# Substitutions in a nanobody designed against a DUF2283 protein

The target is a DUF2283 domain-containing protein from Verrucomicrobiota.

Target sequence: MKKETQKLIVHSSRPPVVEFDAEAMAVYVRFRPGKVARTVECEASSMHVAIDLNGRGDVLGIEAIGMQELVIEQLLAAARVETPKIDYSRARLIATGSLIPA

Starting nanobody, numbered sequentially along the chain: QVQLQESGGGLVQAGGSLRLSCTYSGQTSSIFGMGWFRQAPGKERETVATINFKGGSTQYADAVKGRFTISRDNAKDTVYLEMNSLKPEDTAVYYCASNSRFYSTEGTFNWGQGTQVTVSS

Folding the sequences together gives this model.
Amino acid sequence: MKKETQKLIVHSSRPPVVEFDAEAMAVYVRFRPGKVARTVECEASSMHVAIDLNGRGDVLGIEAIGMQELVIEQLLAAARVETPKIDYSRARLIATGSLIPA
Amino acid sequence: QVQLQESGGGLVQAGGSLRLSCTYSGQTSSIFGMGWFRQAPGKERETVATINFKGGSTQYADAVKGRFTISRDNAKDTVYLEMNSLKPEDTAVYYCASNSRFYSTEGTFNWGQGTQVTVSS
């Protein structure tokens, strides 16, 4: 039975891996590994947001397109995603332009 | 949402050239990128070239670097694959695909019908 109030939750306190393509103004914040079972999309201000969930409904990662500056608190608020306390100073940032599927 | 139409395949001698075209229509503002992929008989489908619609950056498989060029004509809603110095191992069905996601998997692509490219010795 689903609650009437949707709440998306990251069940990991590990620092995320952030993949980005600055020319495309695209970022993916990956909080934990896993297979994507479904995606929730929304529009927030000037950006398009996609939230990837595993089979249990846990947040794996958040994609933003149109974000000129990554402010993780703003992204979480826009995506309506809650996290435990995370030390973002230890996040790994990876420059990528990859559109090549595995 | 997005419709793809490929053309330009055919039979060509080794060392020759072909240009493939992929015209896209429908919900085209949602396209993040497009690419060309190929599948030879008995092999898995592989990436040939991709182009990012947001910045124009391109990526190529090692096997085609220097010989193939992906490009986009925004006015004609068409992505091209210019194939030069063709080799018999380039023989495959070539597919155009689009994707609305930056973080993509094979399941997030919209695929065209494919066009056969055959390179004879």

All structures and binding outcomes here are predictions from modeled complexes, not measurements.

## 1. Y103R

The CDR3 substitution Y103R is predicted to bind better than the starting design. Both residues rest against target Y28 and hydrogen bond through their backbone to target E63. Arginine also reaches target E19 and forms a salt bridge, which probably outweighs the nearby positive charge of target R30. This variant becomes the current lead.

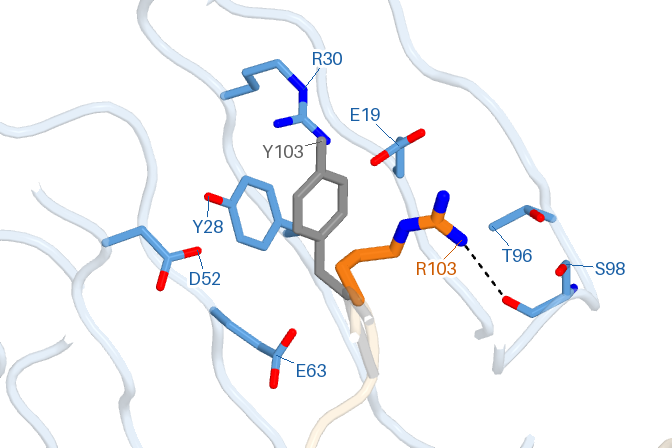
Y103R near target E19, Y28, R30 and E63, with the old side chain gray, the new one orange and target residues blue. The close-ups each come from a single predicted structure, whose polar contacts are dashed; only those that persist from model to model count as bonds in the text.

## 2. Q59N/R101L

The calculation strongly disfavors Q59N/R101L. In the current lead, CDR2 residue Q59 only grazes target G97 and S98, whereas R101 in CDR3 forms salt bridges with target D52 and E63. Leucine cannot pair with these acidic strand residues, a plausible cause of the decline. However, the variant has no reliable modeled complex, and the substitutions' effects cannot be separated. Neither is kept.

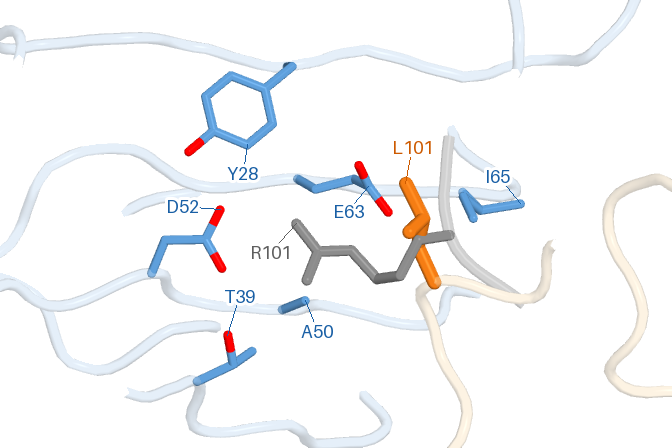
R101L, overlaid on the earlier design's pose, near target A50, D52 and E63.

## 3. G55T/S104P

G55T/S104P is expected to be a stronger binder. In CDR2, threonine sits against target helix residues E23 and A24, where glycine hardly reached E23. In CDR3, proline gives up serine's faint contact with target I100 and P101. Elsewhere, binder F32 loses target L99, and binder F102 loses target T96. The added helix contact may explain the gain, though proline could also help by stiffening its loop. Both substitutions carry forward.

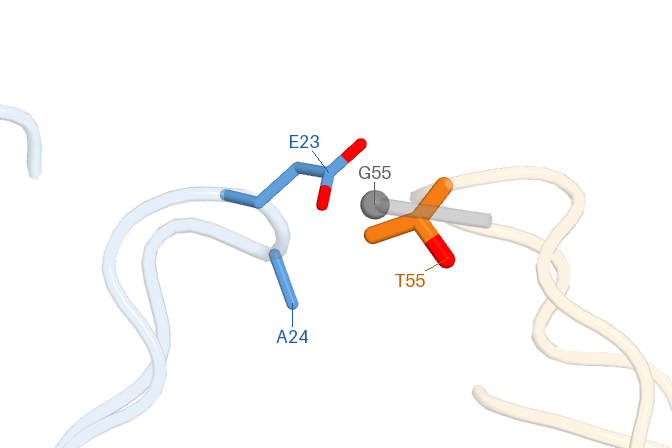
G55T beside target E23 and A24.

## 4. K54R

With K54R in CDR2, predicted binding is essentially unchanged. Arginine keeps lysine's contact with target A24, adds a hydrogen bond to that residue's backbone and reaches target I65. These extra contacts bring no evident advantage, so the current lead retains K54.

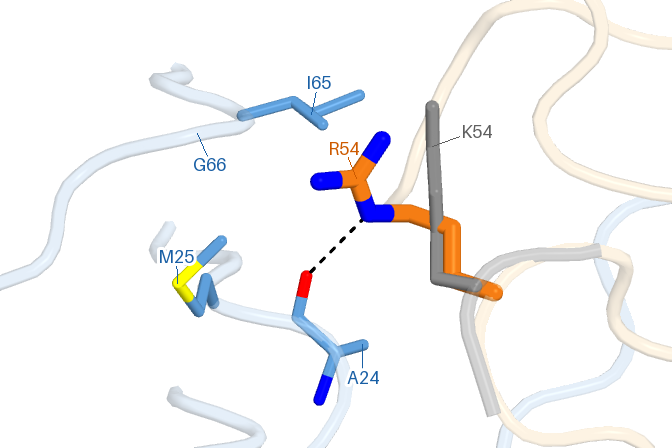
K54R near target A24, M25, I65 and G66.

## 5. G33A

The CDR1 variant G33A is predicted to bind about as well as the current lead. Glycine has no persistent target contact, while alanine's methyl group meets target I100. There appears to be room for this small addition but little reward, and G33 stays.

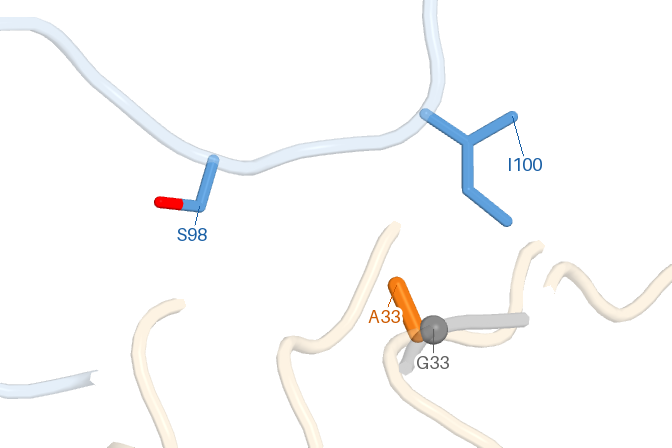
G33A near target S98 and I100.

## 6. N99T

N99T, in CDR3, is favored by the calculation. Neither asparagine nor threonine consistently touches the target, so direct contacts do not explain the result. Elsewhere, binder F32, F102 and R103 regain packing against target L99, T96 and E19, respectively, while binder T50 loses contact with target I100. The branched threonine may act indirectly by shaping the loop. It joins the current lead.

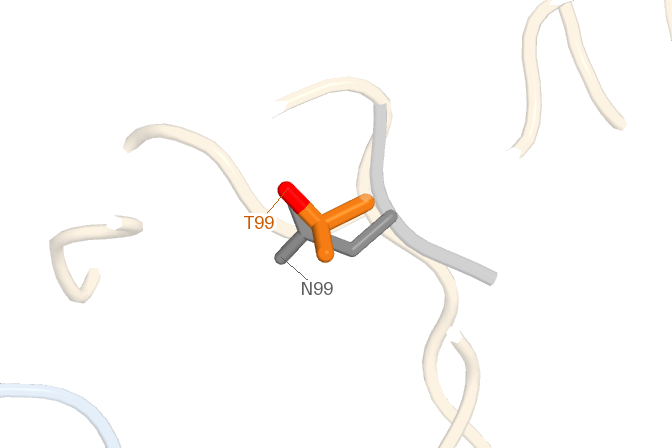
N99T, with no target residue close enough to be drawn.

## 7. F109V

The calculation is indifferent to F109V in CDR3. The smaller valine loses phenylalanine's contact with target P101, and binder framework residue F37 loses that proline too. Packing on this part of the target's tail therefore seems to contribute little. The current lead keeps F109.

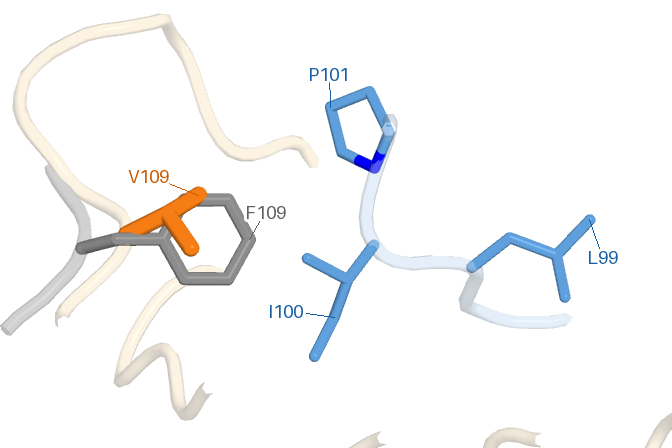
F109V near target L99, I100 and P101.

## 8. F32Y/P104R

F32Y/P104R is predicted to bind better. In CDR1, tyrosine covers the same hydrophobic patch as phenylalanine: target A24, A26, I65 and L99. The contacts change more in CDR3, where proline only skimmed the target's tail. R104 forms a salt bridge with target E19, hydrogen bonds to the backbone of target S98 and I100, and lies along L99 and I100. Its own backbone also bonds to that of target A102.

Meanwhile, binder R103 gives up packing on target E19 and a hydrogen bond to the target S98 backbone, and gains a salt bridge with target D52. The neighboring arginines now have separate acidic partners. This network plausibly drives the gain, although a contribution from Y32 cannot be excluded. Both substitutions are kept.

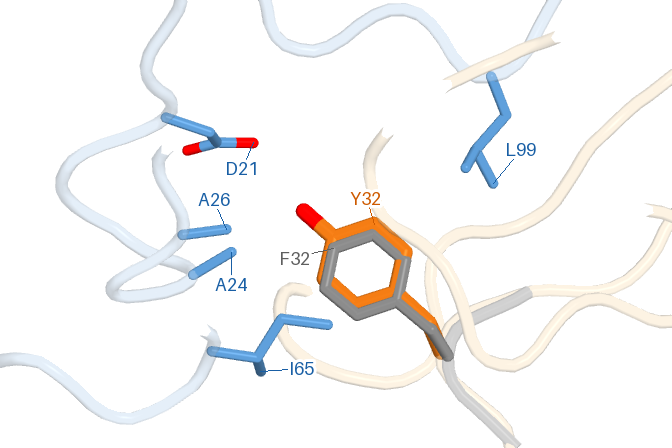
F32Y among target D21, A24, A26, I65 and L99.

## 9. R104L

R104L is expected to be a weaker binder than the current lead. Leucine still touches target L99, but the salt bridge to target E19 and the hydrogen bonds to the tail disappear. Binder R103 also ends up near the like-charged target R30. This single substitution suggests that hydrophobic bulk cannot replace arginine's charge and hydrogen bonding here, and R104 stays.

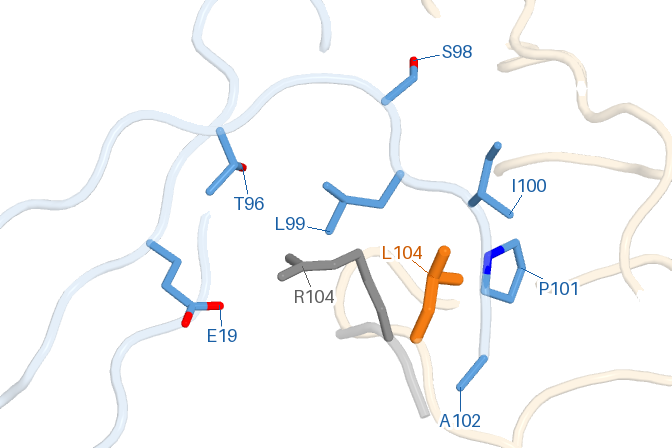
R104L near target E19 and the tail from S98 to A102.

## 10. N52F/Q59H

Predicted binding is far worse for the CDR2 pair N52F/Q59H. In the current lead, N52 lightly brushes target D21, A24, G97 and L99, while Q59 now hydrogen bonds to target S98 and the backbone of L99. Phenylalanine may crowd the first site, and histidine may not reproduce glutamine's bonding geometry. The variant cannot be placed on the target with confidence, so both explanations are tentative. It is set aside.

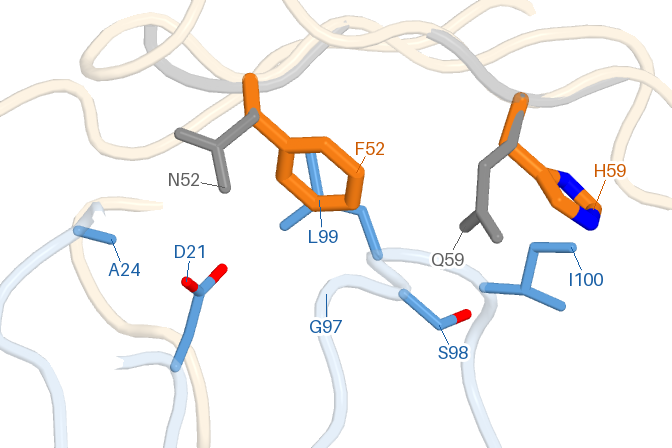
N52F/Q59H, overlaid on the earlier design's pose, near target D21, A24, S98 and L99.

## 11. R101N/R103Y

R101N/R103Y is heavily disfavored. In the current lead, both CDR3 arginines pair with target D52, and R101 also pairs with target E63. The neutral replacements yield no dependable binding pose, probably because this acidic patch loses its complementary charges. Each substitution's share is unresolved, and both arginines remain.

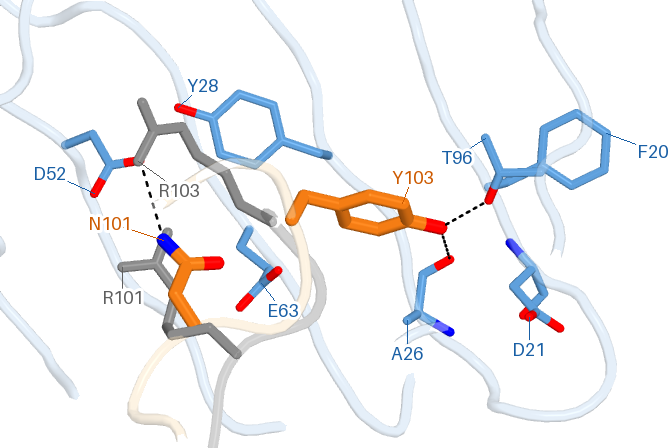
R101N/R103Y with target Y28, D52 and E63.

## 12. F102V/E106R

The CDR3 variant F102V/E106R is expected to be a much weaker binder. Binder F102 sits at the center of the site, against target strand residues E19, F20, D21, A26, V27, Y28, E63 and I65 and loop residue T96. Binder E106 merely grazes target P101. Valine is probably too small to replace the ring, though the charge reversal at 106 may also matter. No convincing complex emerges, and the current lead stands.

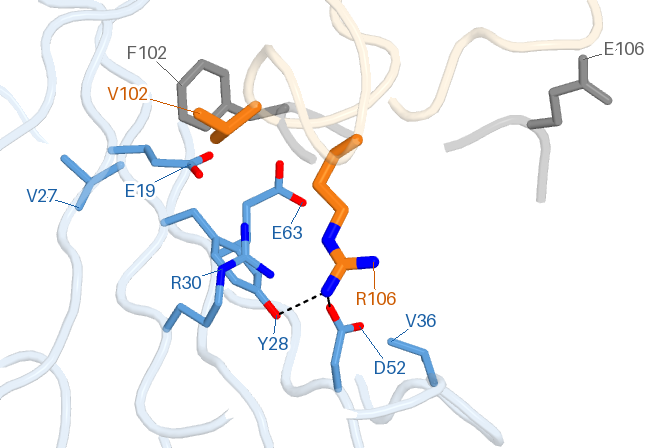
F102V/E106R with target E19, V27, Y28, R30 and E63.

## 13. F102L/F109L

F102L/F109L is predicted to bind far worse. It removes the rings that meet the target's strands and target P101, leaving the binding pose uncertain. Because valine was tolerated at binder position 109 in an earlier lead, suspicion falls mainly on F102L, although it is not tested alone. Leucine is hydrophobic but lacks the broad, flat face that this site seems to suit. Both phenylalanines stay.

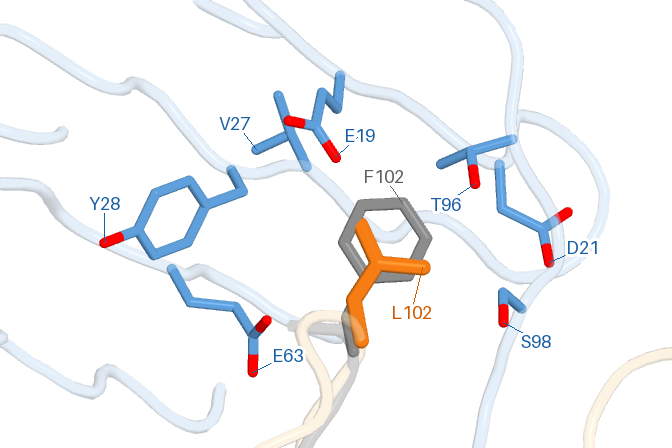
F102L with target E19, D21, V27, Y28 and E63.

## 14. R101V

On its own, R101V is strongly disfavored. Arginine lies against target A50 and E63 and bridges to D52 and E63, whereas valine offers neither its reach nor its charge. The variant has no trustworthy pose. This result isolates the importance of binder R101, which is retained, and supports the reading of variants 2 and 11.

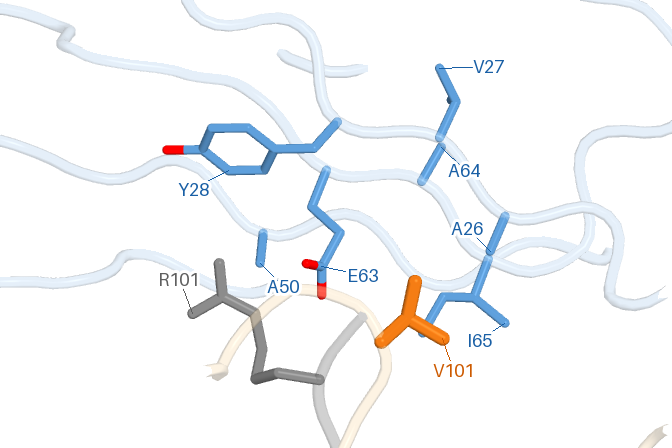
R101V, overlaid on the earlier design's pose, near target Y28, A50, E63 and I65.

## 15. G33T/R104T

Much weaker binding is expected from G33T/R104T. Binder G33 lightly touches target L99, while T33 makes no lasting contact. T104 only skims target I100 and P101, losing arginine's salt bridge and hydrogen bonds. Binder R103 switches from target D52 to E19, close to target R30, and binder Y32 and F37 lose target L99 and P101, respectively.

Loss of the R104 network probably contributes. The decline exceeds that for R104L, but either threonine could account for the difference. Neither carries forward.

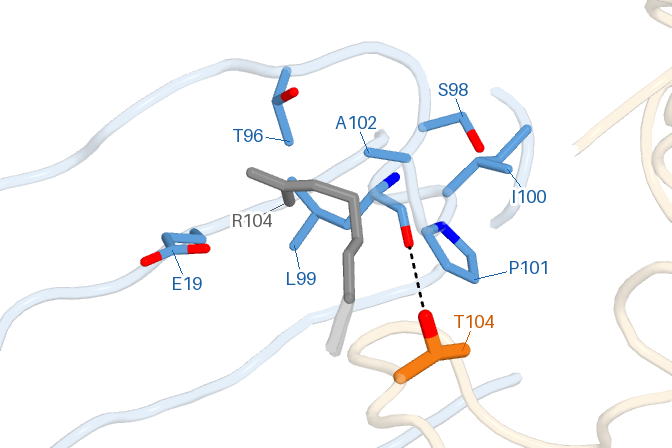
R104T near target E19, S98, L99, I100 and P101.

## 16. G33P

The calculation strongly disfavors G33P. Glycine's marginal contact with target L99 cannot explain so large an effect, and the variant gives no reliable complex to inspect. Since alanine was tolerated earlier, proline's restricted backbone and missing amide hydrogen may distort CDR1 beside Y32. The current lead keeps glycine.

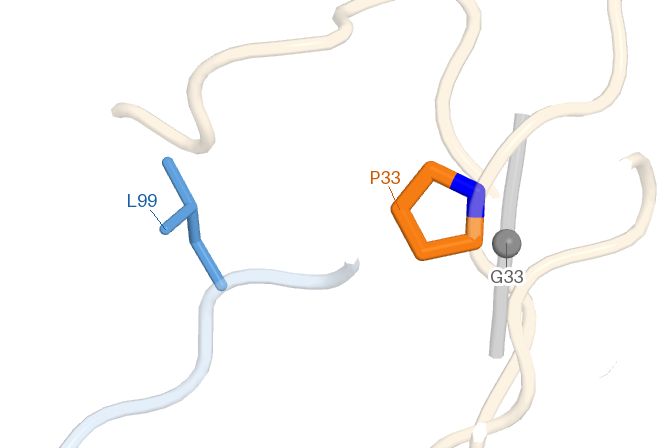
G33P with target L99.

## 17. T50D/R101Q

T50D/R101Q is predicted to bind much worse. Binder T50, in CDR2, rests on target L99, so aspartate would put a charge against a hydrophobic side chain. Glutamine at 101 is polar but cannot preserve the salt bridges to target D52 and E63. The pose is unresolved and either change could hurt, though the result matches the other R101 replacements. Neither is adopted.

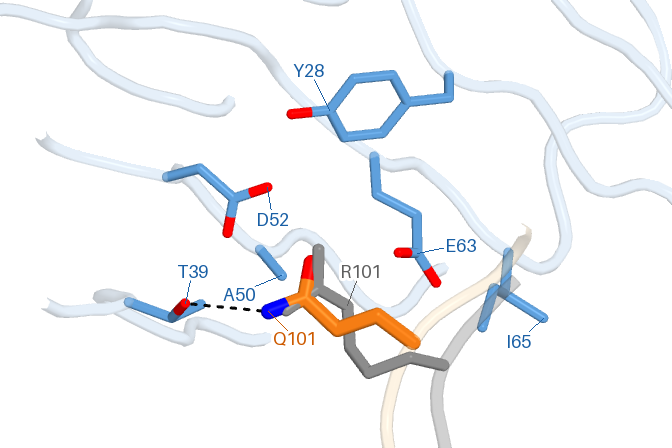
R101Q with target Y28, A50, D52 and E63.

## 18. E106D

E106D, in CDR3, is expected to be a weaker binder. Aspartate keeps the charge but loses glutamate's slight contact with target P101, and binder R104 loses its hydrogen bond to the target I100 backbone. The longer glutamate may therefore help position the loop against the tail. E106 stays.

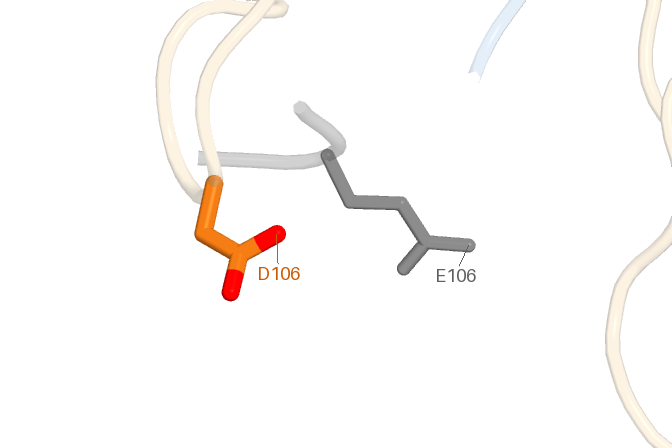
E106D, with the old binder overlaid on the new pose and no target residue close enough to be drawn.

## The final design

The best design is variant 8, which carries F32Y/G55T/N99T/Y103R/S104R relative to the start. It is predicted to bind far better than the starting nanobody, and its interface is modeled with confidence.

Final sequence: QVQLQESGGGLVQAGGSLRLSCTYSGQTSSIYGMGWFRQAPGKERETVATINFKTGSTQYADAVKGRFTISRDNAKDTVYLEMNSLKPEDTAVYYCASTSRFRRTEGTFNWGQGTQVTVSS

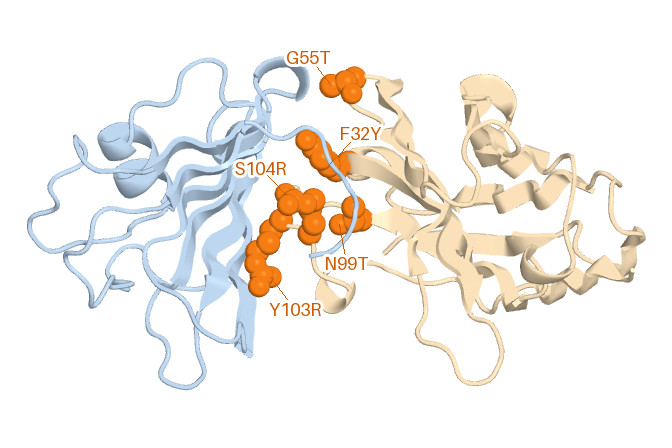
The whole final complex, with the target pale blue, the binder pale orange and side chains that differ from the start as orange spheres.

## What this target wants from a binder

The predictions favor a CDR3 that places an aromatic ring among positive charges. Binder F102 covers the target's strands, R101 pairs with target D52 and E63, and R103 pairs with target D52. Binder R104 links target E19 to the backbone of the target's tail. Threonine at binder position 99 and glutamate at 106 are also preferred, apparently as indirect support.

Around this core, the favored design has an aromatic residue at 32 on the hydrophobic patch, K54 and T55 against the target helix, and T50 and Q59 along the tail. Extra contacts from K54R or G33A bring no predicted gain, and position 109 tolerates valine in the lead where it is tested.

The predictions argue against uncharged residues at binder positions 101, 103 and 104, proline at 33 and a shorter acid at 106. They also disfavor aliphatic replacements for F102 and the combination N52F/Q59H, although that evidence comes only from paired substitutions.